The target is a DUF1569 domain-containing protein.

Target sequence: MSAQTAARRSLSYASLQEIVDDATRLTASDAPTTGGWSKGQIFEHLARLMDRSLDGFDFKIAWPIRMIGIYYFKHRIFKHGMSPGFQLKGATKEALAPNPLEDQSGLEHLKKSIQRLETESQRYPSPVFGELTRDEWDLLHRRHAELHMSFIAEPETP

Starting minibinder sequence: NDEEKEKKMKKLMKRYQKIFSYAVKLANENDDDDIIEEGYKILDDSFKKLVKELSEIDDDDDYFMFS

Co-folded model of the target and the binder:
């Protein structure tokens, strides 16, 4: 596995529910992660951003980052997905970086957050991308999930 | 001070905006997958450098990196 340098999965979620289905299947398996977070931490990170999109962000992002996000990265992310290798800093890290936790706990949080996304209509502005419609936020959540879930290896077939 | 920091940030953004515009042009105006991928790599790498340089100007600001 780690010695094989297993290729990252290529993912395209058509719905928020597909994220839950994939996370549930992977939690029931012993598939390892190839990055620095456990499966539960991946789910927790995704869930935290989802919750903030529903509840609001209590921090601000410097204007240069917002300009870059709005004018150069939003289209890229929506069309082509998120790239790995960026790090959370400051208040963003405090809000969104996952604590250590059990896989099942992260999964339950992710399920709850996605249920909220499906039933609640209001979304708050993105600190990086500004005002986003509900459809845009949900697409961003899918792109964010595609990135982070790609670090969970596909379970080996018996 | 805030005015000094703002001037530094504007100068930094002006420099990086040229790089970002070039990278986006490579990715959007070419049919070759290798050139498109290179455009996005330049964009990603340059953004990481910009974030680092911004944090050196004002390490108290909340900087967001995609992760």
């Amino acid at each position: 596995m780690s010695a094989q340098t297993a290729a990252r999965r290529s993912l395209s979620y058509a719905s928020l529910q597909e994220i839950v289905d994939d996370a549930t299947r992977l939690t029931a398996s012993d598939a390892p992660t190839t990055g620095g977070w456990s499966k539960g931490q991946i789910f927790e990170h995704l869930a935290r951003l989802m919750d903030r999109s529903l509840d609001g962000f209590d921090f601000k992002i410097a204007w240069p980052i917002r300009m870059i996000g709005i004018y150069y990265f939003k289209h890229r992310i929506f069309k082509h997905g998120m790239s790995p290798g960026f790090q959370l800093k400051g208040a963003t890290k405090e809000a969104l970086a996952p604590n250590p936790l059990e896989d099942q706990s992260g999964l339950e949080h992710l399920k709850k957050s996605i249920q909220r996304l499906e039933t609640e209509s209001q979304r708050y502005p993105s600190p990086v991308f500004g005002e986003l419609t509900r459809d845009e936020w949900d697409l961003l959540h899918r792109r964010h999930a595609e990135l982070h879930m790609s670090f969970i290896a596909e379970p080996e077939t018996p | 001070n805030d005015e000094e920091k703002e001037k530094k940030m504007k100068k930094l953004m002006k420099r990086y905006q040229k790089i970002f515009s070039y990278a986006v042009k490579l990715a959007n105006e070419n049919d070759d997958d290798d050139i498109i991928e290179e455009g996005y790599k330049i964009l990603d790498d340059s953004f990481k450098k910009l974030v680092k340089e911004l944090s050196e100007i004002d390490d108290d600001d909340d900087y967001f990196m995609f992760s």

Every structure and binding outcome here comes from computation rather than experiment.

The first step mutates the binder with Ser55Glu, which is predicted to leave it holding the target more tightly. Ser55, on helix 2, has no steady partner, whereas the longer, negatively charged glutamate forms a salt bridge with target Lys89. That pairing probably outweighs the loss of packing between binder Leu54 and target Ile65. Glu55 is kept.

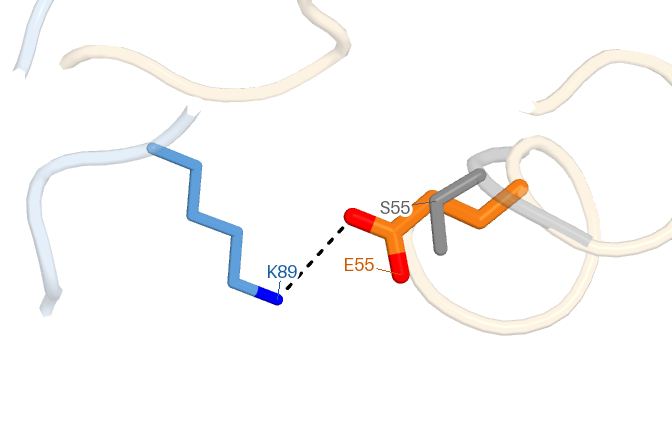
Ser55Glu beside target Lys89, with the old side chain in gray, the new one in orange and the target residue in blue. The close-ups each come from a single predicted structure, whose polar contacts are dashed; only those that persist from model to model count as bonds in the text.

If Tyr40Pro is made next, binding is expected to be far poorer. Tyr40, on helix 2, rests against target Arg76 and His80, and with proline the binder cannot be placed reliably. Proline removes the aromatic ring and a backbone hydrogen-bond donor, so both packing and helix may suffer. Tyr40 stays.

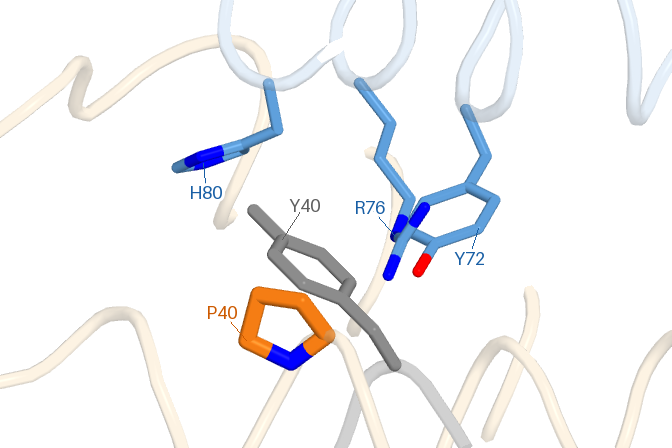
Tyr40Pro with target Tyr72, Arg76 and His80.

Phe64Tyr likely favors complex formation, according to the model. In the binder's terminal loop, Phe64 touches target Gln87, while tyrosine lies against target Leu88 and Thr92. Nearby, binder Phe66 trades target Phe73 for Met82. A ring bearing a hydroxyl may suit this partly polar surface, and Tyr64 is carried forward.

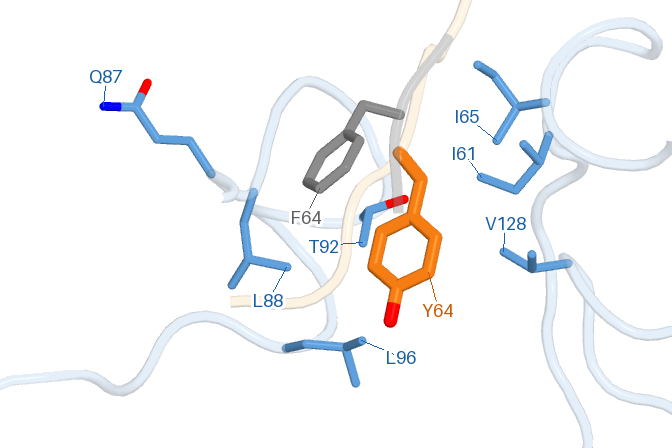
Phe64Tyr among target residues including Gln87, Leu88 and Thr92.

In the Asp44Ser variant, predicted recognition of the target is far poorer than in the best design so far. Asp44, on helix 2, forms a salt bridge with target Arg76, hydrogen-bonds to Ser83 and touches Phe86. Serine is shorter and uncharged, which may explain why no dependable bound arrangement emerges. Asp44 stays.

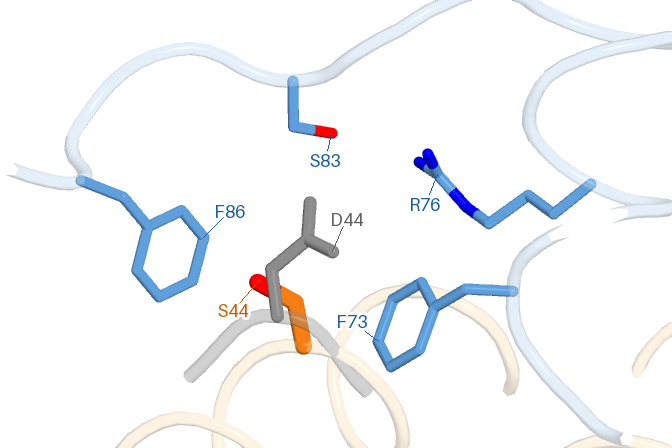
Asp44Ser with target Phe73, Arg76, Ser83 and Phe86.

In our computational screen, Tyr40Thr is predicted to weaken binding. Threonine still touches target Arg76 but gives up tyrosine's packing and hydrogen bond with target His80. Helix 1 gains contacts, including a backbone hydrogen bond from binder Ala27 to that histidine, while binder Ser21 loses its bond to target Tyr72. The gains apparently cannot replace the long aromatic side chain, and the mutation is dropped.

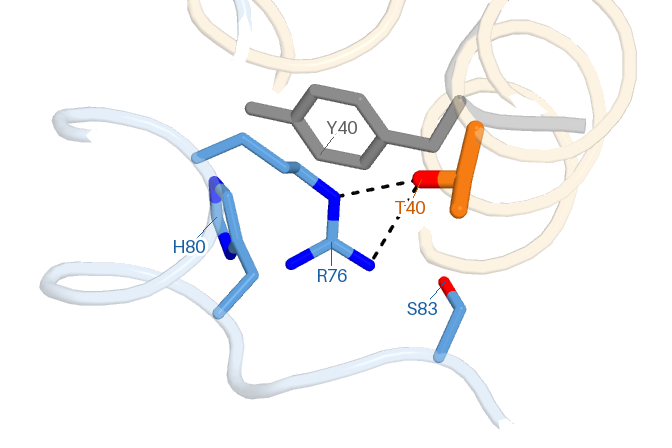
Tyr40Thr with target Arg76, His80 and Ser83.

Val24Ser/Leu50Phe/Tyr64Arg probably leaves the binder attached far less tightly, by prediction. Beforehand, Val24 on helix 1 meets target Tyr72, Leu50 on helix 2 meets target Ile68, and Tyr64 meets target Leu88 and Thr92. Afterwards, the complex is too uncertain to read contacts from. Size or polarity changes at each site, so no single mutation can be blamed, and none is kept.

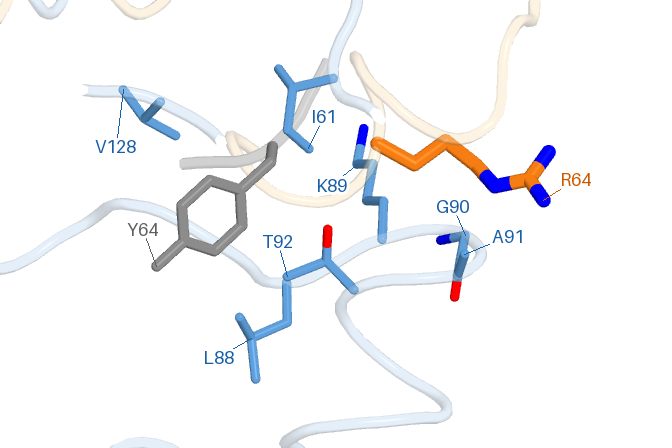
Tyr64Arg, with the variant overlaid on the earlier design's pose near target Leu88, Lys89 and Thr92.

If Ser21Asp/Val24Lys is made, modelled binding is likely to be better. Both helix 1 positions face target Tyr72. Asp21 preserves serine's hydrogen bond to it and adds packing, while Lys24 preserves valine's packing and reaches the backbone of target Tyr71 with a hydrogen bond. Lysine's long carbon stem and polar tip plausibly allow both jobs, but either mutation could supply the gain. Both are kept.

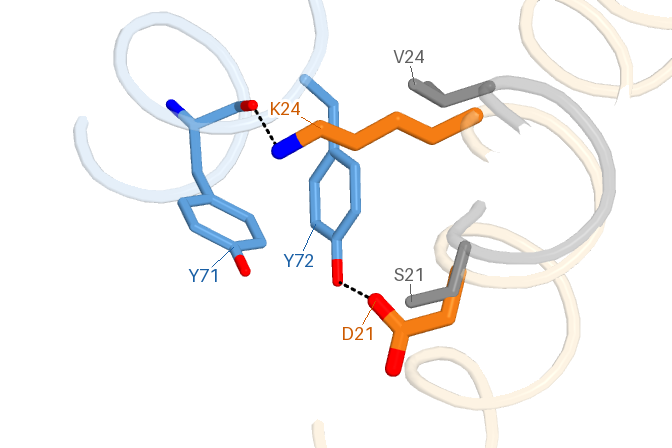
Ser21Asp/Val24Lys with target Tyr71 and Tyr72.

Tyr64Pro/Ser67Asn is expected to disfavor complex formation. Tyr64, now against target Leu88 and Lys89, gives way to a proline that touches target Ile65. At the binder's end, Asn67 retains backbone hydrogen bonds to target His45 and His144, replaces the one to His148 with packing, and engages Phe86. Binder Met65 also leaves target Ile68, Gly69 and Phe73, suggesting an unhelpful rearrangement of the loop. Neither mutation is kept.

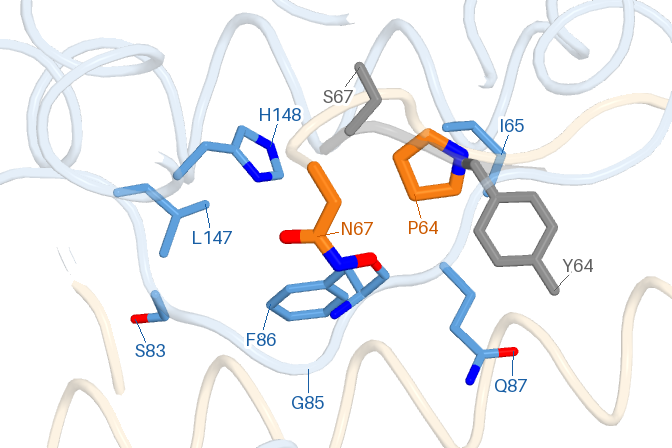
Tyr64Pro/Ser67Asn with target residues including Ile65, Phe86 and His148.

In the Met13Val variant, computed recognition improves over the best design so far. On helix 1, methionine spans target Trp63, Pro64 and Ile68, while valine touches only Pro64. However, binder Gln17 gains packing with target Met67 and a hydrogen bond to target Tyr72, and binder Lys48 bonds to the backbone of target Gly85. The smaller side chain may let the helices settle more favorably. Val13 is carried forward.

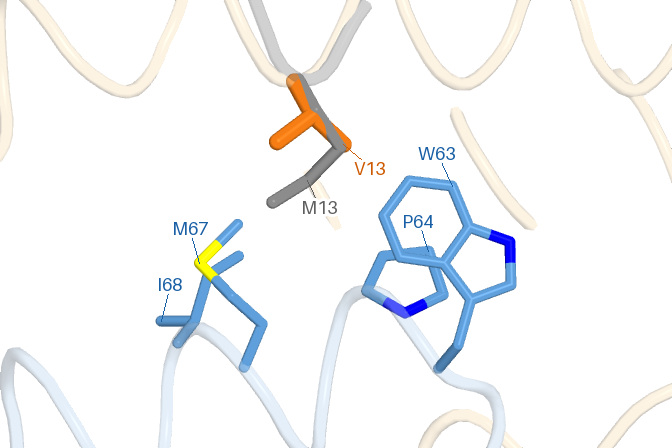
Met13Val with target Trp63, Pro64, Met67 and Ile68.

The calculations predict that Glu6Tyr/Asp44Thr greatly weakens binding. On helix 1, Tyr6 still lies against target Trp63 but lacks glutamate's hydrogen bond to it. Thr44 touches target Phe86 without aspartate's links to Arg76 and Ser83. Given Asp44Ser, the missing salt bridge is a reasonable suspect, though Tyr6 may contribute. Both mutations are dropped.

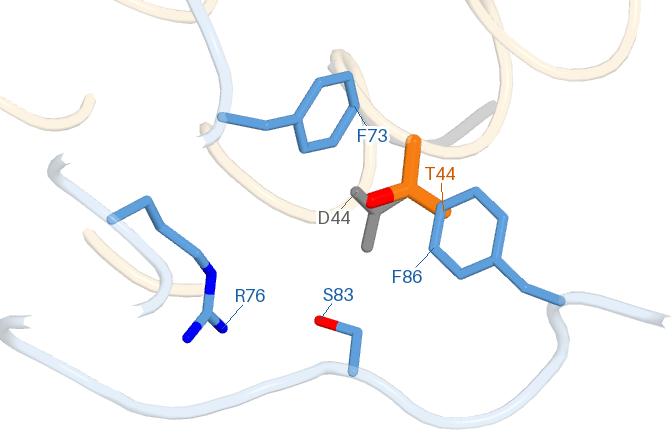
Asp44Thr with target Phe73, Arg76, Ser83 and Phe86.

Tyr64His/Phe66Ala is predicted to leave the binder with a much looser hold. At this stage Tyr64 lies along target Gln87 and Lys89 and bonds through its backbone to target Thr92, while binder Phe66 only grazes target Phe86. Neither replacement finds a lasting partner. Losing both large rings may unsettle the loop, although their effects cannot be separated. The pair is set aside.

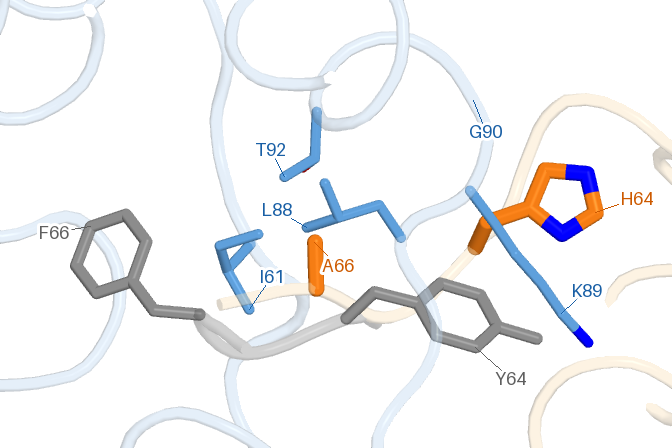
Tyr64His/Phe66Ala, with the old binder overlaid on the new pose near target Leu88, Lys89 and Thr92.

If Tyr63His is made, binding is expected to be far poorer. This loop tyrosine covers target Ala62 and Ile65, whereas the smaller, more polar histidine meets target Lys60 and Ile61. Binder Asp61 and Asp62 also lose their contacts with target Ala62, so tyrosine may hold this stretch in register. Tyr63 stays.

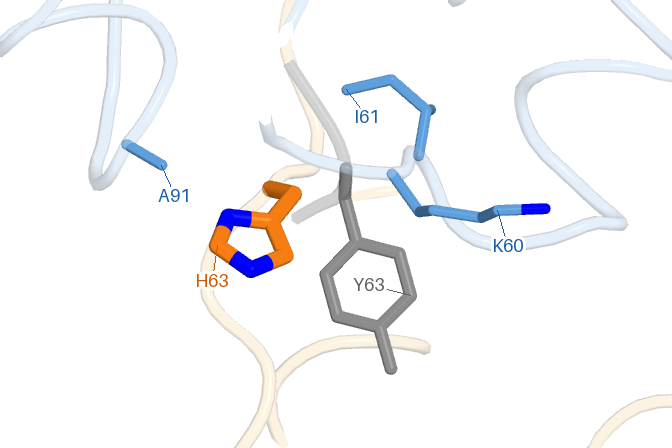
Tyr63His, with the old binder overlaid on the new pose near target Lys60, Ile61 and Ala91.

Asp21Glu likely disfavors formation of the modelled complex. Both acids hydrogen-bond to target Tyr72 and pack against it, so the local contacts do not explain the result. Farther away, binder Tyr64 loses its backbone bond to target Thr92, perhaps because the longer side chain shifts the fit. Asp21 stays.

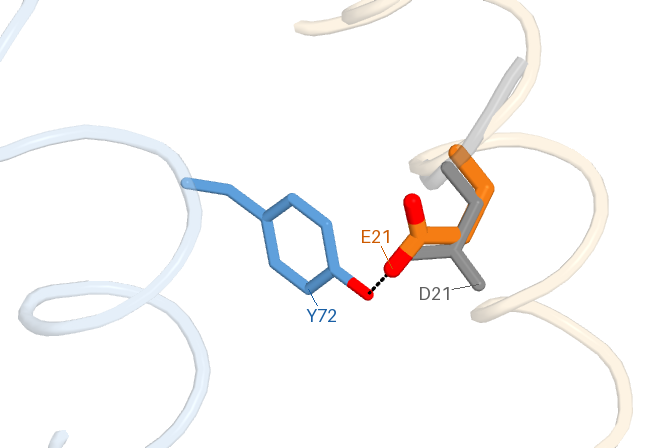
Asp21Glu with target Tyr72.

In the Asp44Asn variant, predicted recognition is far poorer than in the best design so far. Asparagine has nearly the same shape and retains the contacts with target Ser83 and Phe86, but offers target Arg76 a hydrogen bond in place of the salt bridge. Although binder Tyr64 also shifts its contacts, this comparison points to charge as the important property. Asp44 stays.

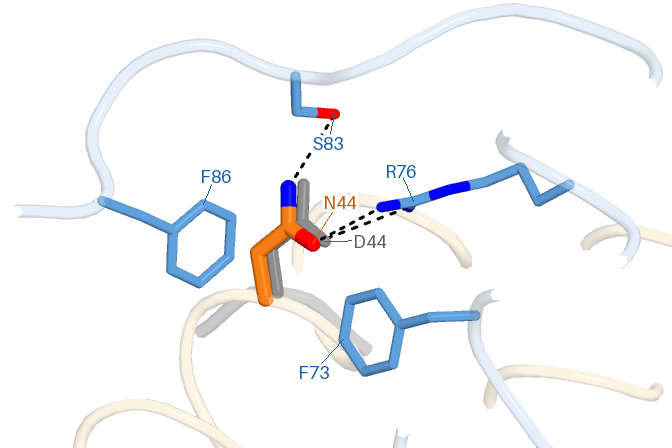
Asp44Asn with target Phe73, Arg76, Ser83 and Phe86.

In the screen, Tyr64Arg alone is predicted to weaken binding greatly. Tyrosine's contacts with target Gln87, Lys89 and Thr92 disappear, and arginine makes no stable replacements. A flexible, positive side chain may be ill suited beside that lysine. This mutation could account for the earlier Val24Ser/Leu50Phe/Tyr64Arg result, though that does not clear its companions. Tyr64 stays.

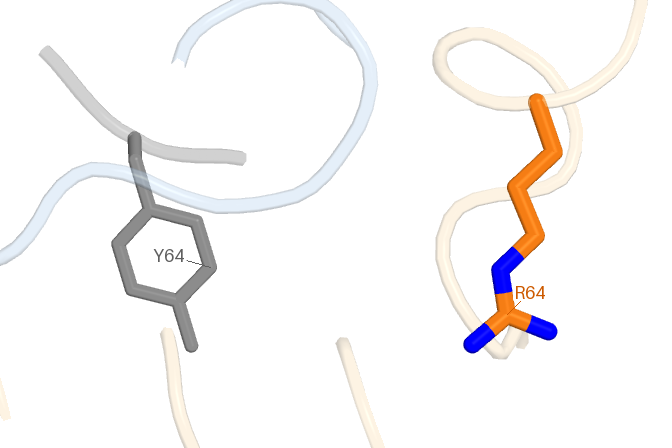
Tyr64Arg, with the old binder overlaid on the new pose.

Asp21Phe probably leaves the binder bound far less tightly in the model. Phenylalanine cannot make aspartate's hydrogen bond to target Tyr72 and only brushes that residue, while binder Gln17 loses its own bond to it. Together with the serine and glutamate results, this suggests that position 21 suits a short polar side chain. Asp21 stays.

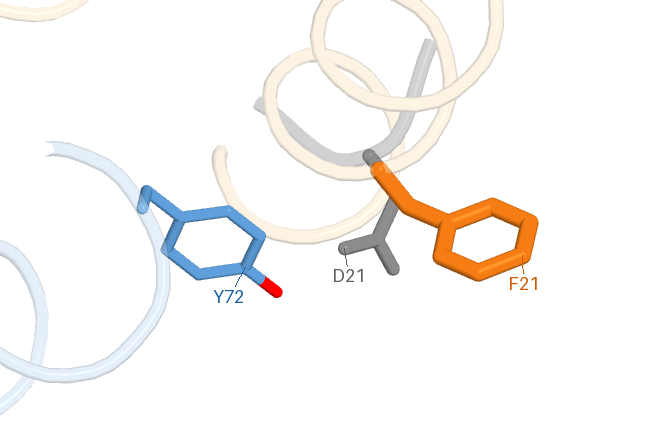
Asp21Phe with target Tyr72.

If Met9Ile/Asp59Pro/Asp62Asn is made, binding is expected to be better. On helix 1, Met9 scarcely reaches target Pro64, whereas Ile9 sits against target Trp63. Loop position 59 has no lasting target contact before or after, though proline may stiffen the loop. Asn62 keeps aspartate's backbone pairing with target Ala62, exchanges a hydrogen bond to target Ala91 for bonds to Lys60 and Thr92, and touches Ile61. Binder Met65 also gains packing with target Phe59, Ile61 and Pro127. The credit cannot be divided, and all three mutations are kept.

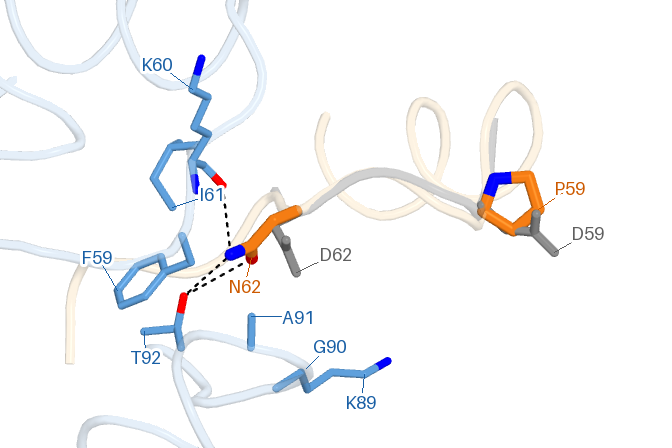
Asp59Pro/Asp62Asn with target residues including Lys60, Ile61, Ala91 and Thr92.

The best design overall carries Met9Ile/Met13Val/Ser21Asp/Val24Lys/Ser55Glu/Asp59Pro/Asp62Asn/Phe64Tyr. It is predicted to bind far better than the starting design, with a confidently modelled interface.

Final sequence: NDEEKEKKIKKLVKRYQKIFDYAKKLANENDDDDIIEEGYKILDDSFKKLVKELEEIDPDDNYYMFS

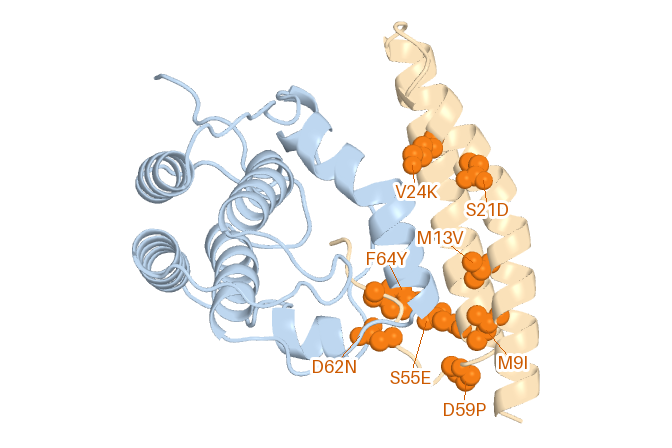
The whole final complex, with the target in pale blue, the binder in pale orange and side chains that differ from the start as orange spheres.

Against this target, the predictions favor a hydrophobic face bordered by well-placed polar groups. On binder helix 2, they favor a negative Asp44 for target Arg76, an aromatic Tyr40 for target Arg76 and His80, and Glu55 for target Lys89. On helix 1, they favor a compact Val13 by target Pro64, and a short, polar Asp21 paired with Lys24 at target Tyr71 and Tyr72. Binder Phe20, Leu43 and Phe47 together cover the target's hydrophobic patch around Ile68, Tyr72 and Phe73, although no step tests them.

In the binder's terminal loop, the predictions favor tyrosines at 63 and 64, accompanied in the final model by hydrogen bonds from Asn62 and Ser67 and hydrophobic packing from Met65 and Phe66. They argue against removing the charge at 44, placing proline or threonine at 40, enlarging Asp21, or exchanging the loop tyrosines for histidine at 63 or arginine at 64.